Biochemist: The surface this nanobody covers on its target, a HIT family protein from the Terrabacteria group, takes in a helix near the N-terminus, several loops, and strand residues including two histidines.

The target sequence is: MACFICEKHKGQINQPPGGYILEDEYWLVCHFPFQQAVLGQLVVESKRHFLDFSEMTLEEAQSYGVLMKRLYSALKQLKDYERIYSLMLLEGIPHFHVHLIPRDSNIRTKGIEFLSQNYSCDEEKACEFAIKMRKLLCK

The starting nanobody is: QLQLVESGGGLVQAGGSMRLSCAASGTIEYYEVGWHRQAPGKQRELVAKIFGDRTDYDDSVKGRFTISRDNTKNTVYLQMNSLKVEDTAVYYCAAENPWIPLPYYWGQGTQVTVSS

Folding the sequences together gives this model.
Amino acid sequence: MACFICEKHKGQINQPPGGYILEDEYWLVCHFPFQQAVLGQLVVESKRHFLDFSEMTLEEAQSYGVLMKRLYSALKQLKDYERIYSLMLLEGIPHFHVHLIPRDSNIRTKGIEFLSQNYSCDEEKACEFAIKMRKLLCK
Amino acid sequence: QLQLVESGGGLVQAGGSMRLSCAASGTIEYYEVGWHRQAPGKQRELVAKIFGDRTDYDDSVKGRFTISRDNTKNTVYLQMNSLKVEDTAVYYCAAENPWIPLPYYWGQGTQVTVSS
């Protein structure tokens, strides 16, 4: 019973746009595939296979909060987003992951209406975004 | 929008083989892709699906049908062997986003007719 995220972490899935943005002891972060994402949409994936917050170790929980603060700060340095949504559903892939979905102030739709739309972005721009994020987060 | 186009259907004798193809307009690696079929007067039913390395088959086709994926061609295949008259149906390719629950993408369908 193969988990998509577990197989992705083993290198069995094509590289995310621009490669992984960040890897630490507990987490991997990448830009979501450009065919299915707004530009700047990130996915935070746990390295260990577990479902949700109830299954985190203390160390994972502590590192998660710090990581999310770093990611939000870095995203806002790249663009003055009006909102950055955090979305965790876990229905199709029961492995801890969170989408960070930035919404530009120019976008008319908000909230659930925004999140229910089908998005894509330019491949080259997604790769460039990931590279910029990696540089910001390596400091 | 992801677009799906089925091909490979047609007329075949019972006991024969046929391969269906589902060509996508973009990468399908992050989608769950499946084949469904609808016989006259029946509801559309799942036949087989693939996501990553996982495959799943309806009991009626296990051992006879094989689903596979070629990510470099953005194509999913359904190899159908030992065909039976009851396999006669319109076969549809569908892609589901398992990350965010959005509507399925569906192809237009391809007719498979198995004659005795």

Numbering runs sequentially along each chain, without an antibody scheme. How do they meet?

Structural biologist: Every structure and binding outcome here is computed rather than measured. The binder's CDR1 lies against target Ile13, Asn14, Phe32 and Pro33, and CDR2 sits by target Phe4 and Glu7. CDR3 reaches target Gly92, Ile93, His97 and His99.

Biochemist: Call the best design so far the incumbent. How does the first step, Y30Q/P101V/L102N, compare with it?

Structural biologist: It is predicted to underperform badly. In the incumbent, CDR1's Tyr30 rests against target Phe4, Ile13, Phe32 and Pro33 and hydrogen-bonds to Lys8, while CDR3's Pro101 and Leu102 touch target Leu89 and Ser116. The variant cannot be placed reliably, and no single mutation can be blamed.

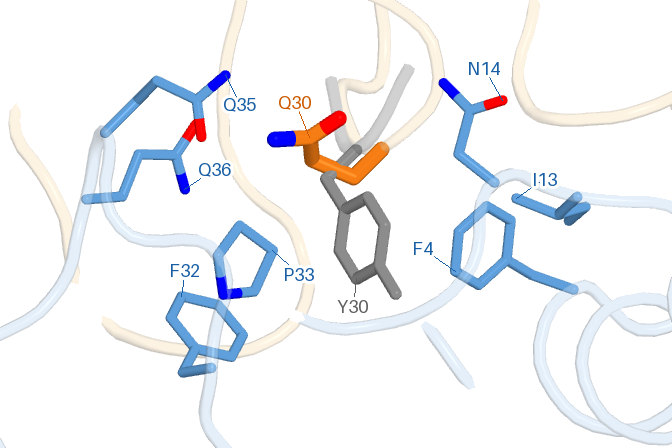
Y30Q near target Phe4, Ile13, Phe32 and Pro33, with the old side chain gray, the new one orange and target residues blue. Here and below, any dashes link polar atoms that lie close in one sampled model; the text goes by what most predictions agree on, which may be fewer bonds.

Biochemist: Is the binder improved by E29V/Y30F/R54W?

Structural biologist: It appears not; predicted binding worsens greatly, with no dependable arrangement. Valine cannot reproduce the side-chain hydrogen bonding of CDR1's Glu29 to target Asn14, and phenylalanine lacks Tyr30's hydroxyl. Tryptophan adds bulk where CDR2's Arg54 only grazes target Ala2 and Gly92. Any of these could matter. The start remains the incumbent.

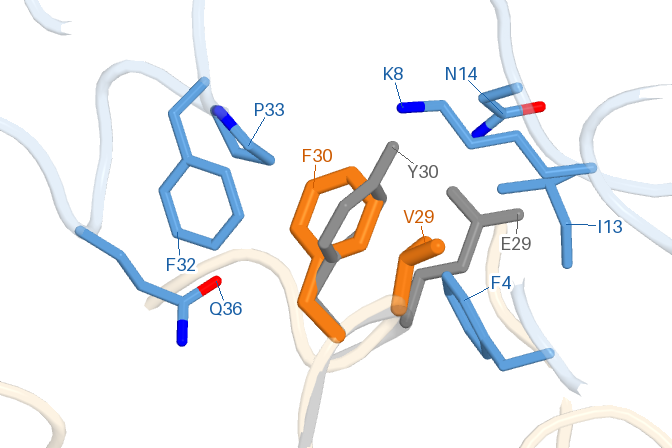
Y30F and E29V laid onto the earlier design's pose, near target Phe4, Lys8, Ile13 and Asn14.

Biochemist: Good or bad for binding: D53T/R54S/P101T?

Structural biologist: Good, by prediction, and all three carry forward. CDR2's Asp53 puts a negative charge beside target Glu7, whereas Thr53 fits against that glutamate and hydrogen-bonds to it. Binder Ser54 touches target Met1 and bonds to Ala2's backbone. Binder residue 101 shifts from target Leu89 to Glu91, while Ile100 and Leu102 lose target Leu87 and Ser116. Relief of charge repulsion plausibly helps, though this step doesn't isolate it.

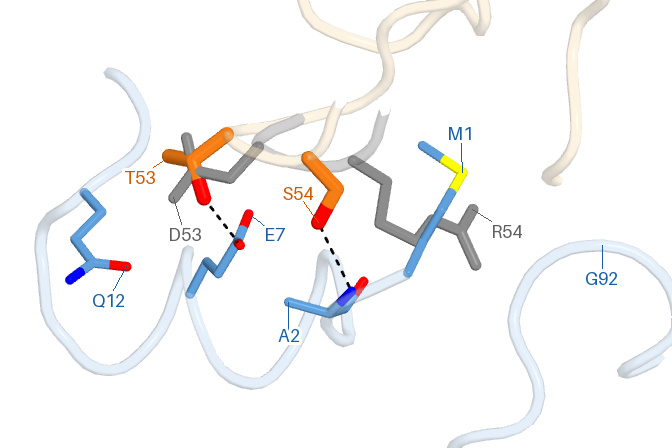
D53T and R54S beside target Met1, Ala2 and Glu7.

Biochemist: Does T27Q compromise binding relative to the incumbent?

Structural biologist: Yes, it is predicted to. CDR1's Thr27 leans on target Gln35, and glutamine trades that packing for a backbone hydrogen bond. Binder Asn97 gains a bond to target Gln36, but binder Ser54 loses target Met1. The packing may be worth more than the new bonds, and threonine stays.

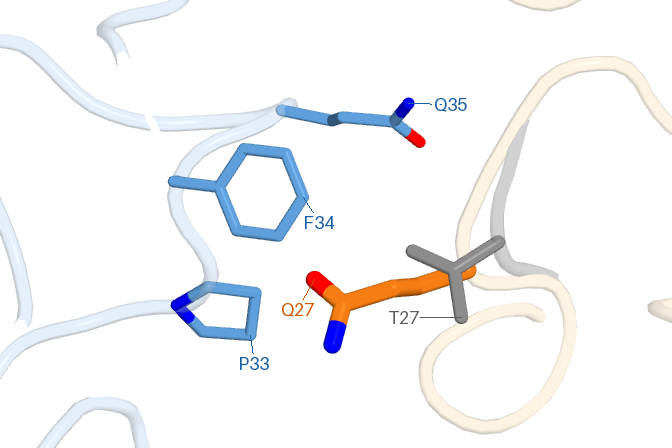
T27Q beside target Pro33, Phe34 and Gln35.

Biochemist: How does I100M compare with the incumbent?

Structural biologist: It is expected to outperform it, and is kept. CDR3's Ile100 only brushes target Leu89, whereas methionine settles against target Leu87 and His99. A longer, flexible, unbranched side chain seems able to reach strand residues that isoleucine misses here.

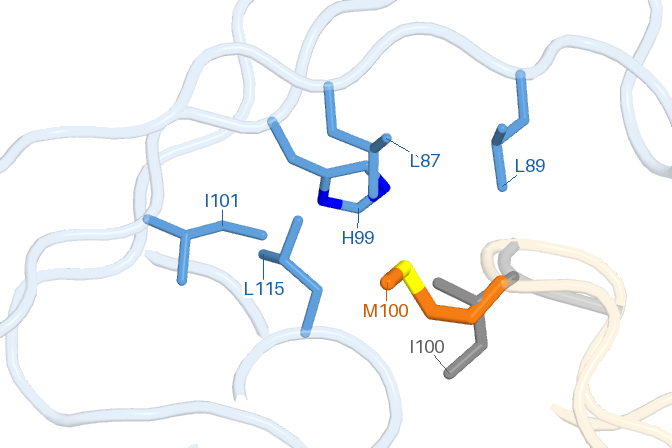
I100M among target Leu87, Leu89, His99 and Ile101.

Biochemist: Does F51G improve the binder?

Structural biologist: Apparently not; modelled binding worsens, so it is dropped. CDR2's Phe51 covers target Phe4 and Ile93, while glycine just skims target Met1 and Glu7. Binder Ser54 and Asp56 pick up contacts with target Ala2 and Met1, which presumably cannot replace the ring's hydrophobic packing.

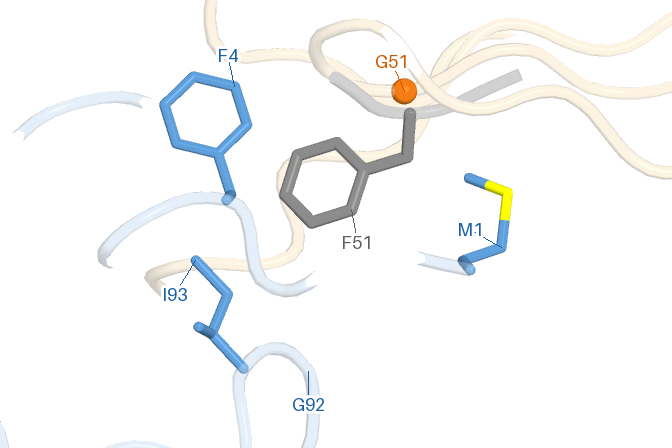
F51G near target Met1, Phe4, Gly92 and Ile93.

Biochemist: Is Y30F on its own good or bad?

Structural biologist: Very bad, in the prediction. The incumbent's Tyr30 lies against target Phe4, Lys8, Ile13, Phe32 and Pro33, and removing just its hydroxyl leaves no trustworthy complex. A polar role is plausible, but the starting hydrogen bond to target Lys8 is absent in this incumbent, so the contacts don't fully explain the loss.

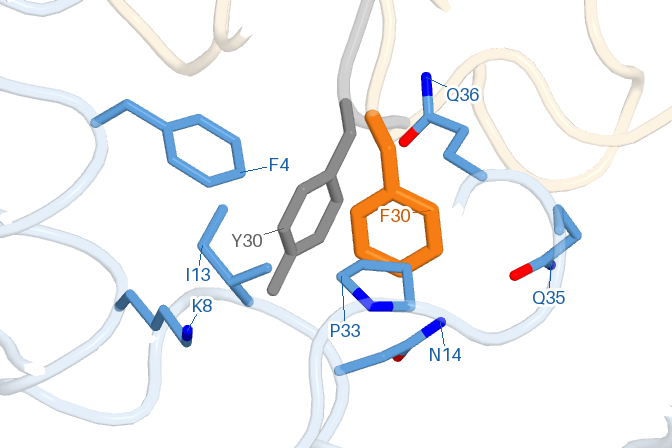
Y30F near target Phe4, Lys8, Ile13 and Pro33.

Biochemist: Does Y30E compromise binding?

Structural biologist: Yes, predicted binding suffers severely, and the variant has no reliable placement. Glutamate might in principle pair with target Lys8, but it offers no ring to target Phe4, Phe32 and Pro33. Taken with phenylalanine, this suggests the site needs both the ring and its polar tip. Tyrosine stays.

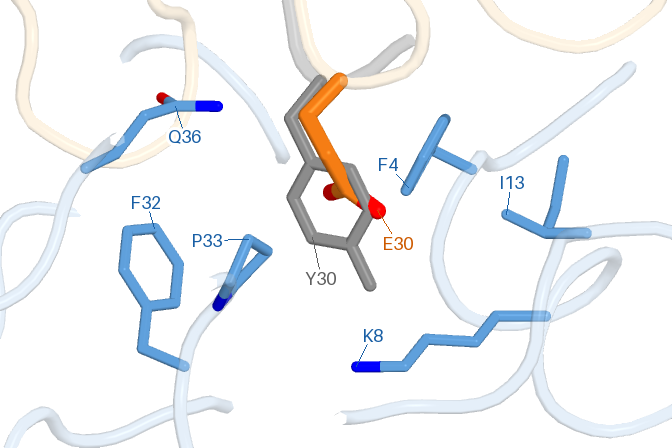
Y30E near target Phe4, Lys8, Phe32 and Pro33.

Biochemist: How does S54D fare against the incumbent?

Structural biologist: It is computed to underperform, so serine stays. Binder Ser54 touches target Met1 and hydrogen-bonds to Ala2's backbone. Aspartate touches both residues but loses the bond, perhaps because its side chain cannot donate one. It also returns negative charge to the loop facing target Glu7.

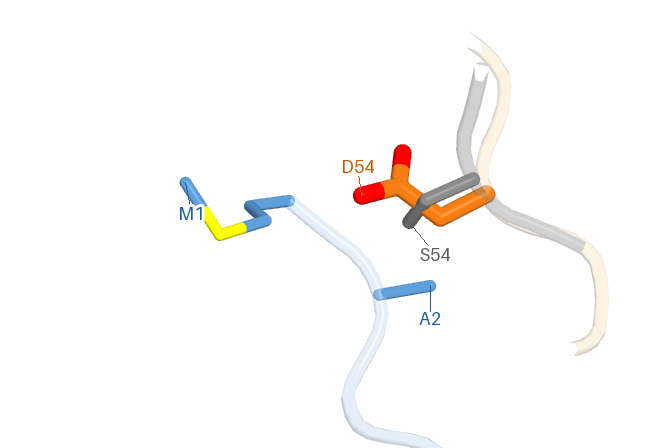
S54D beside target Met1 and Ala2.

Biochemist: Is the binder improved by P103T?

Structural biologist: It appears so in the prediction, and this becomes the incumbent. Neither residue at this CDR3 position keeps a steady contact with the target. Elsewhere, binder Ser54 gains a hydrogen bond to target Glu7, Met100 reaches target Ile101, and Leu102 replaces Thr101 against target Glu91, while Tyr30 loses target Lys8. The effect looks indirect: removing proline's backbone constraint may let the loop settle differently.

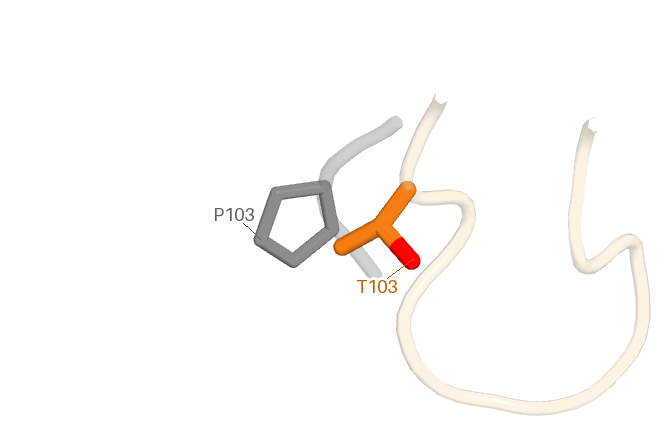
P103T, with no target residue close enough to be drawn.

Biochemist: Good or bad: P98G?

Structural biologist: Bad, with a large predicted loss. CDR3's Pro98 nestles against target Gly92 and Ile93 and makes a backbone-to-backbone hydrogen bond with Gly92. Glycine hardly meets either. Binder Trp99 gains target Lys8, but Met100 loses target Leu87 and Ile101, and Ser54 its bond to target Glu7. This proline's rigidity probably positions its neighbours, and it stays.

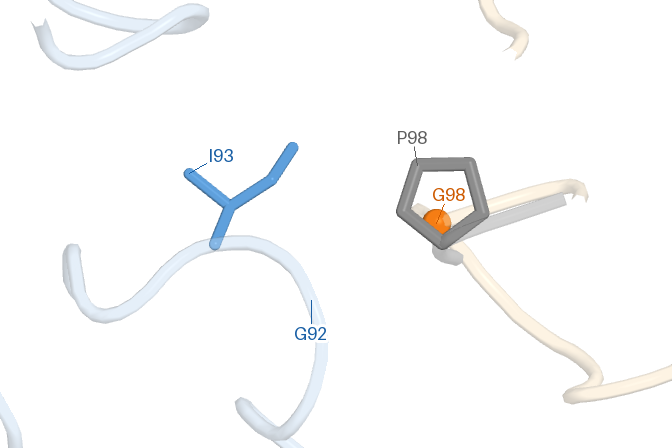
P98G beside target Gly92 and Ile93.

Biochemist: Does E29Y/T53R/M100F compromise binding?

Structural biologist: Yes, heavily, by prediction, so none is kept. The mutations replace the binder's Glu29, bonded to target Asn14, its Thr53, bonded to target Glu7, and its Met100, fitted against target Leu87, His99 and Ile101. Each replacement is bulkier, so crowding is possible, but no credible complex emerges and their effects cannot be separated.

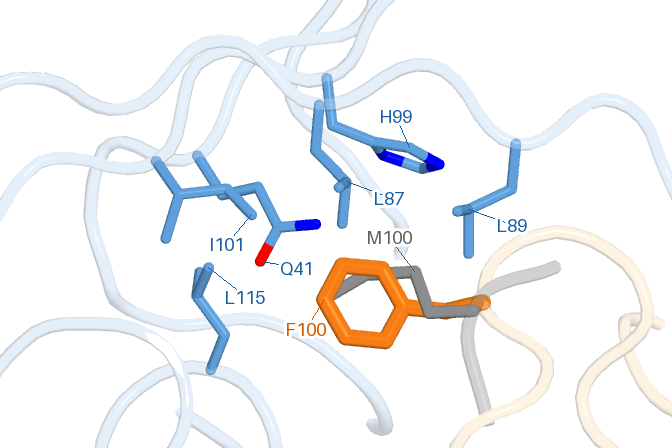
M100F among target Gln41, Leu87, His99 and Ile101.

Biochemist: How does E29L compare with the incumbent?

Structural biologist: It is expected to fall far short. Leucine preserves binder Glu29's packing against target Ile13 and Asn14, but loses the hydrogen bonds to Asn14's side chain and backbone. Binder Ser54 also loses its bond to target Glu7, despite added packing at target Lys8 and Ala2. Shape alone seems insufficient here, and glutamate stays.

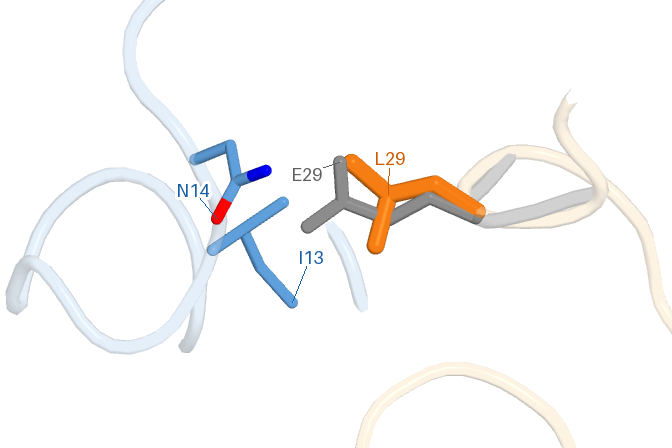
E29L beside target Ile13 and Asn14.

Biochemist: Is W99I an improvement?

Structural biologist: It appears not; computed binding is far worse. CDR3's Trp99 sits among target Phe4, Ile5, Phe32, Ile93, His97 and His99, bridging helix, loops and strand. Isoleucine yields no convincing complex. Although hydrophobic, it is probably too short and branched to replace a broad, flat ring system.

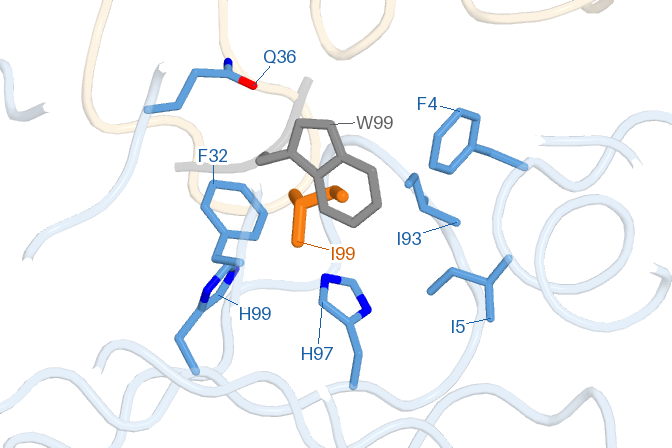
W99I among target Phe4, Ile5, Phe32, His97 and His99.

Biochemist: And W99G, good or bad?

Structural biologist: Bad, by a wide predicted margin. Glycine removes the whole side chain from that same pocket, and the binder's position becomes uncertain. An unfilled pocket and a looser loop are both plausible causes.

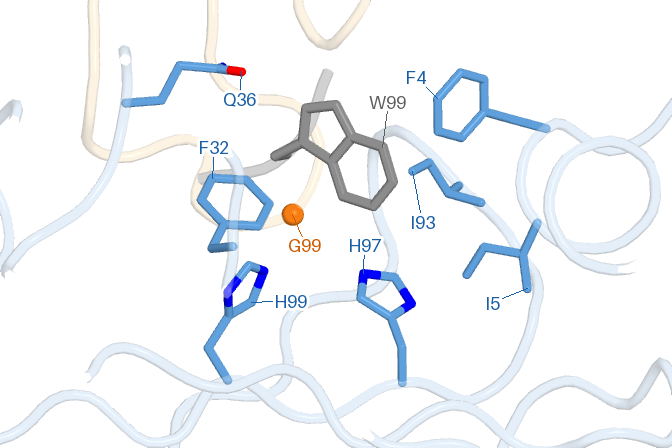
W99G among target Phe4, Phe32, Ile93 and His97.

Biochemist: Does W99F compromise binding?

Structural biologist: Yes, predicted binding drops sharply, and tryptophan stays. Phenylalanine keeps most of the pocket contacts but misses target Ile5. Binder Tyr30 gains a hydrogen bond to target Lys8, yet binder Lys49, Ser54 and Leu102 lose their respective contacts with target Met1, Glu7 and Glu91. All the replacements suggest that the pocket needs tryptophan's full size.

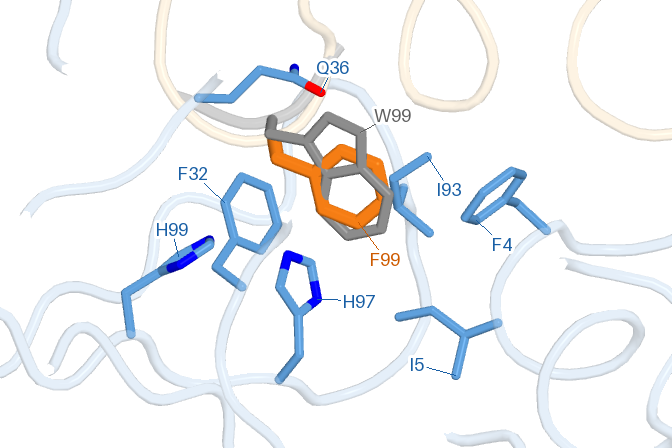
W99F among target Phe4, Ile5, Phe32, Ile93 and His99.

Biochemist: Which design comes out best overall?

Structural biologist: The one carrying D53T/R54S/I100M/P101T/P103T. It is predicted to bind far better than the start, with a confidently modelled interface.

Its sequence is: QLQLVESGGGLVQAGGSMRLSCAASGTIEYYEVGWHRQAPGKQRELVAKIFGTSTDYDDSVKGRFTISRDNTKNTVYLQMNSLKVEDTAVYYCAAENPWMTLTYYWGQGTQVTVSS

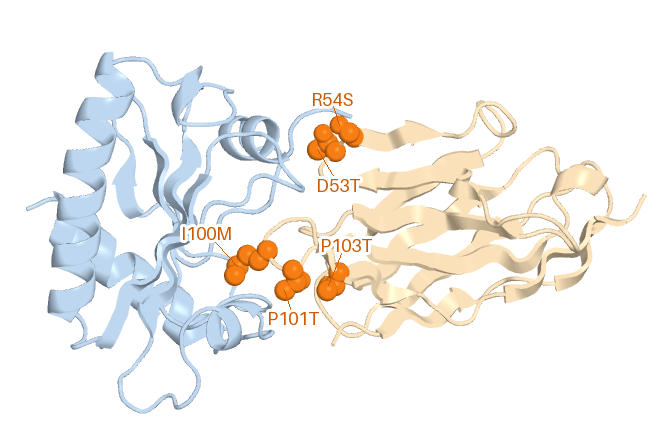
The whole final complex, with the target pale blue, the binder pale orange and side chains that differ from the start as orange spheres.

Biochemist: So what does this target want from a binder?

Structural biologist: The predictions favor a hydrophobic centre. The binder's Trp99 fills the pocket, Pro98 holds against target Gly92 and Ile93, and flexible Met100 reaches target Leu87, His99 and Ile101. Binder Tyr30, with its hydroxyl, and Phe51 both put aromatic rings against target Phe4.

Around that centre they favor specific polar partners: binder Glu29 for target Asn14, and small, neutral hydroxyl residues at binder positions 53 and 54 for target Glu7 and the nearby backbone. Threonine is preferred to glutamine at binder position 27, and to proline at 103, even without a steady contact there.

They disfavor shrinking the aromatic anchors, replacing binder Pro98 with glycine, trading Glu29's hydrogen bonds for hydrophobic contact alone, and placing acidic side chains at the tip of CDR2, near target Glu7.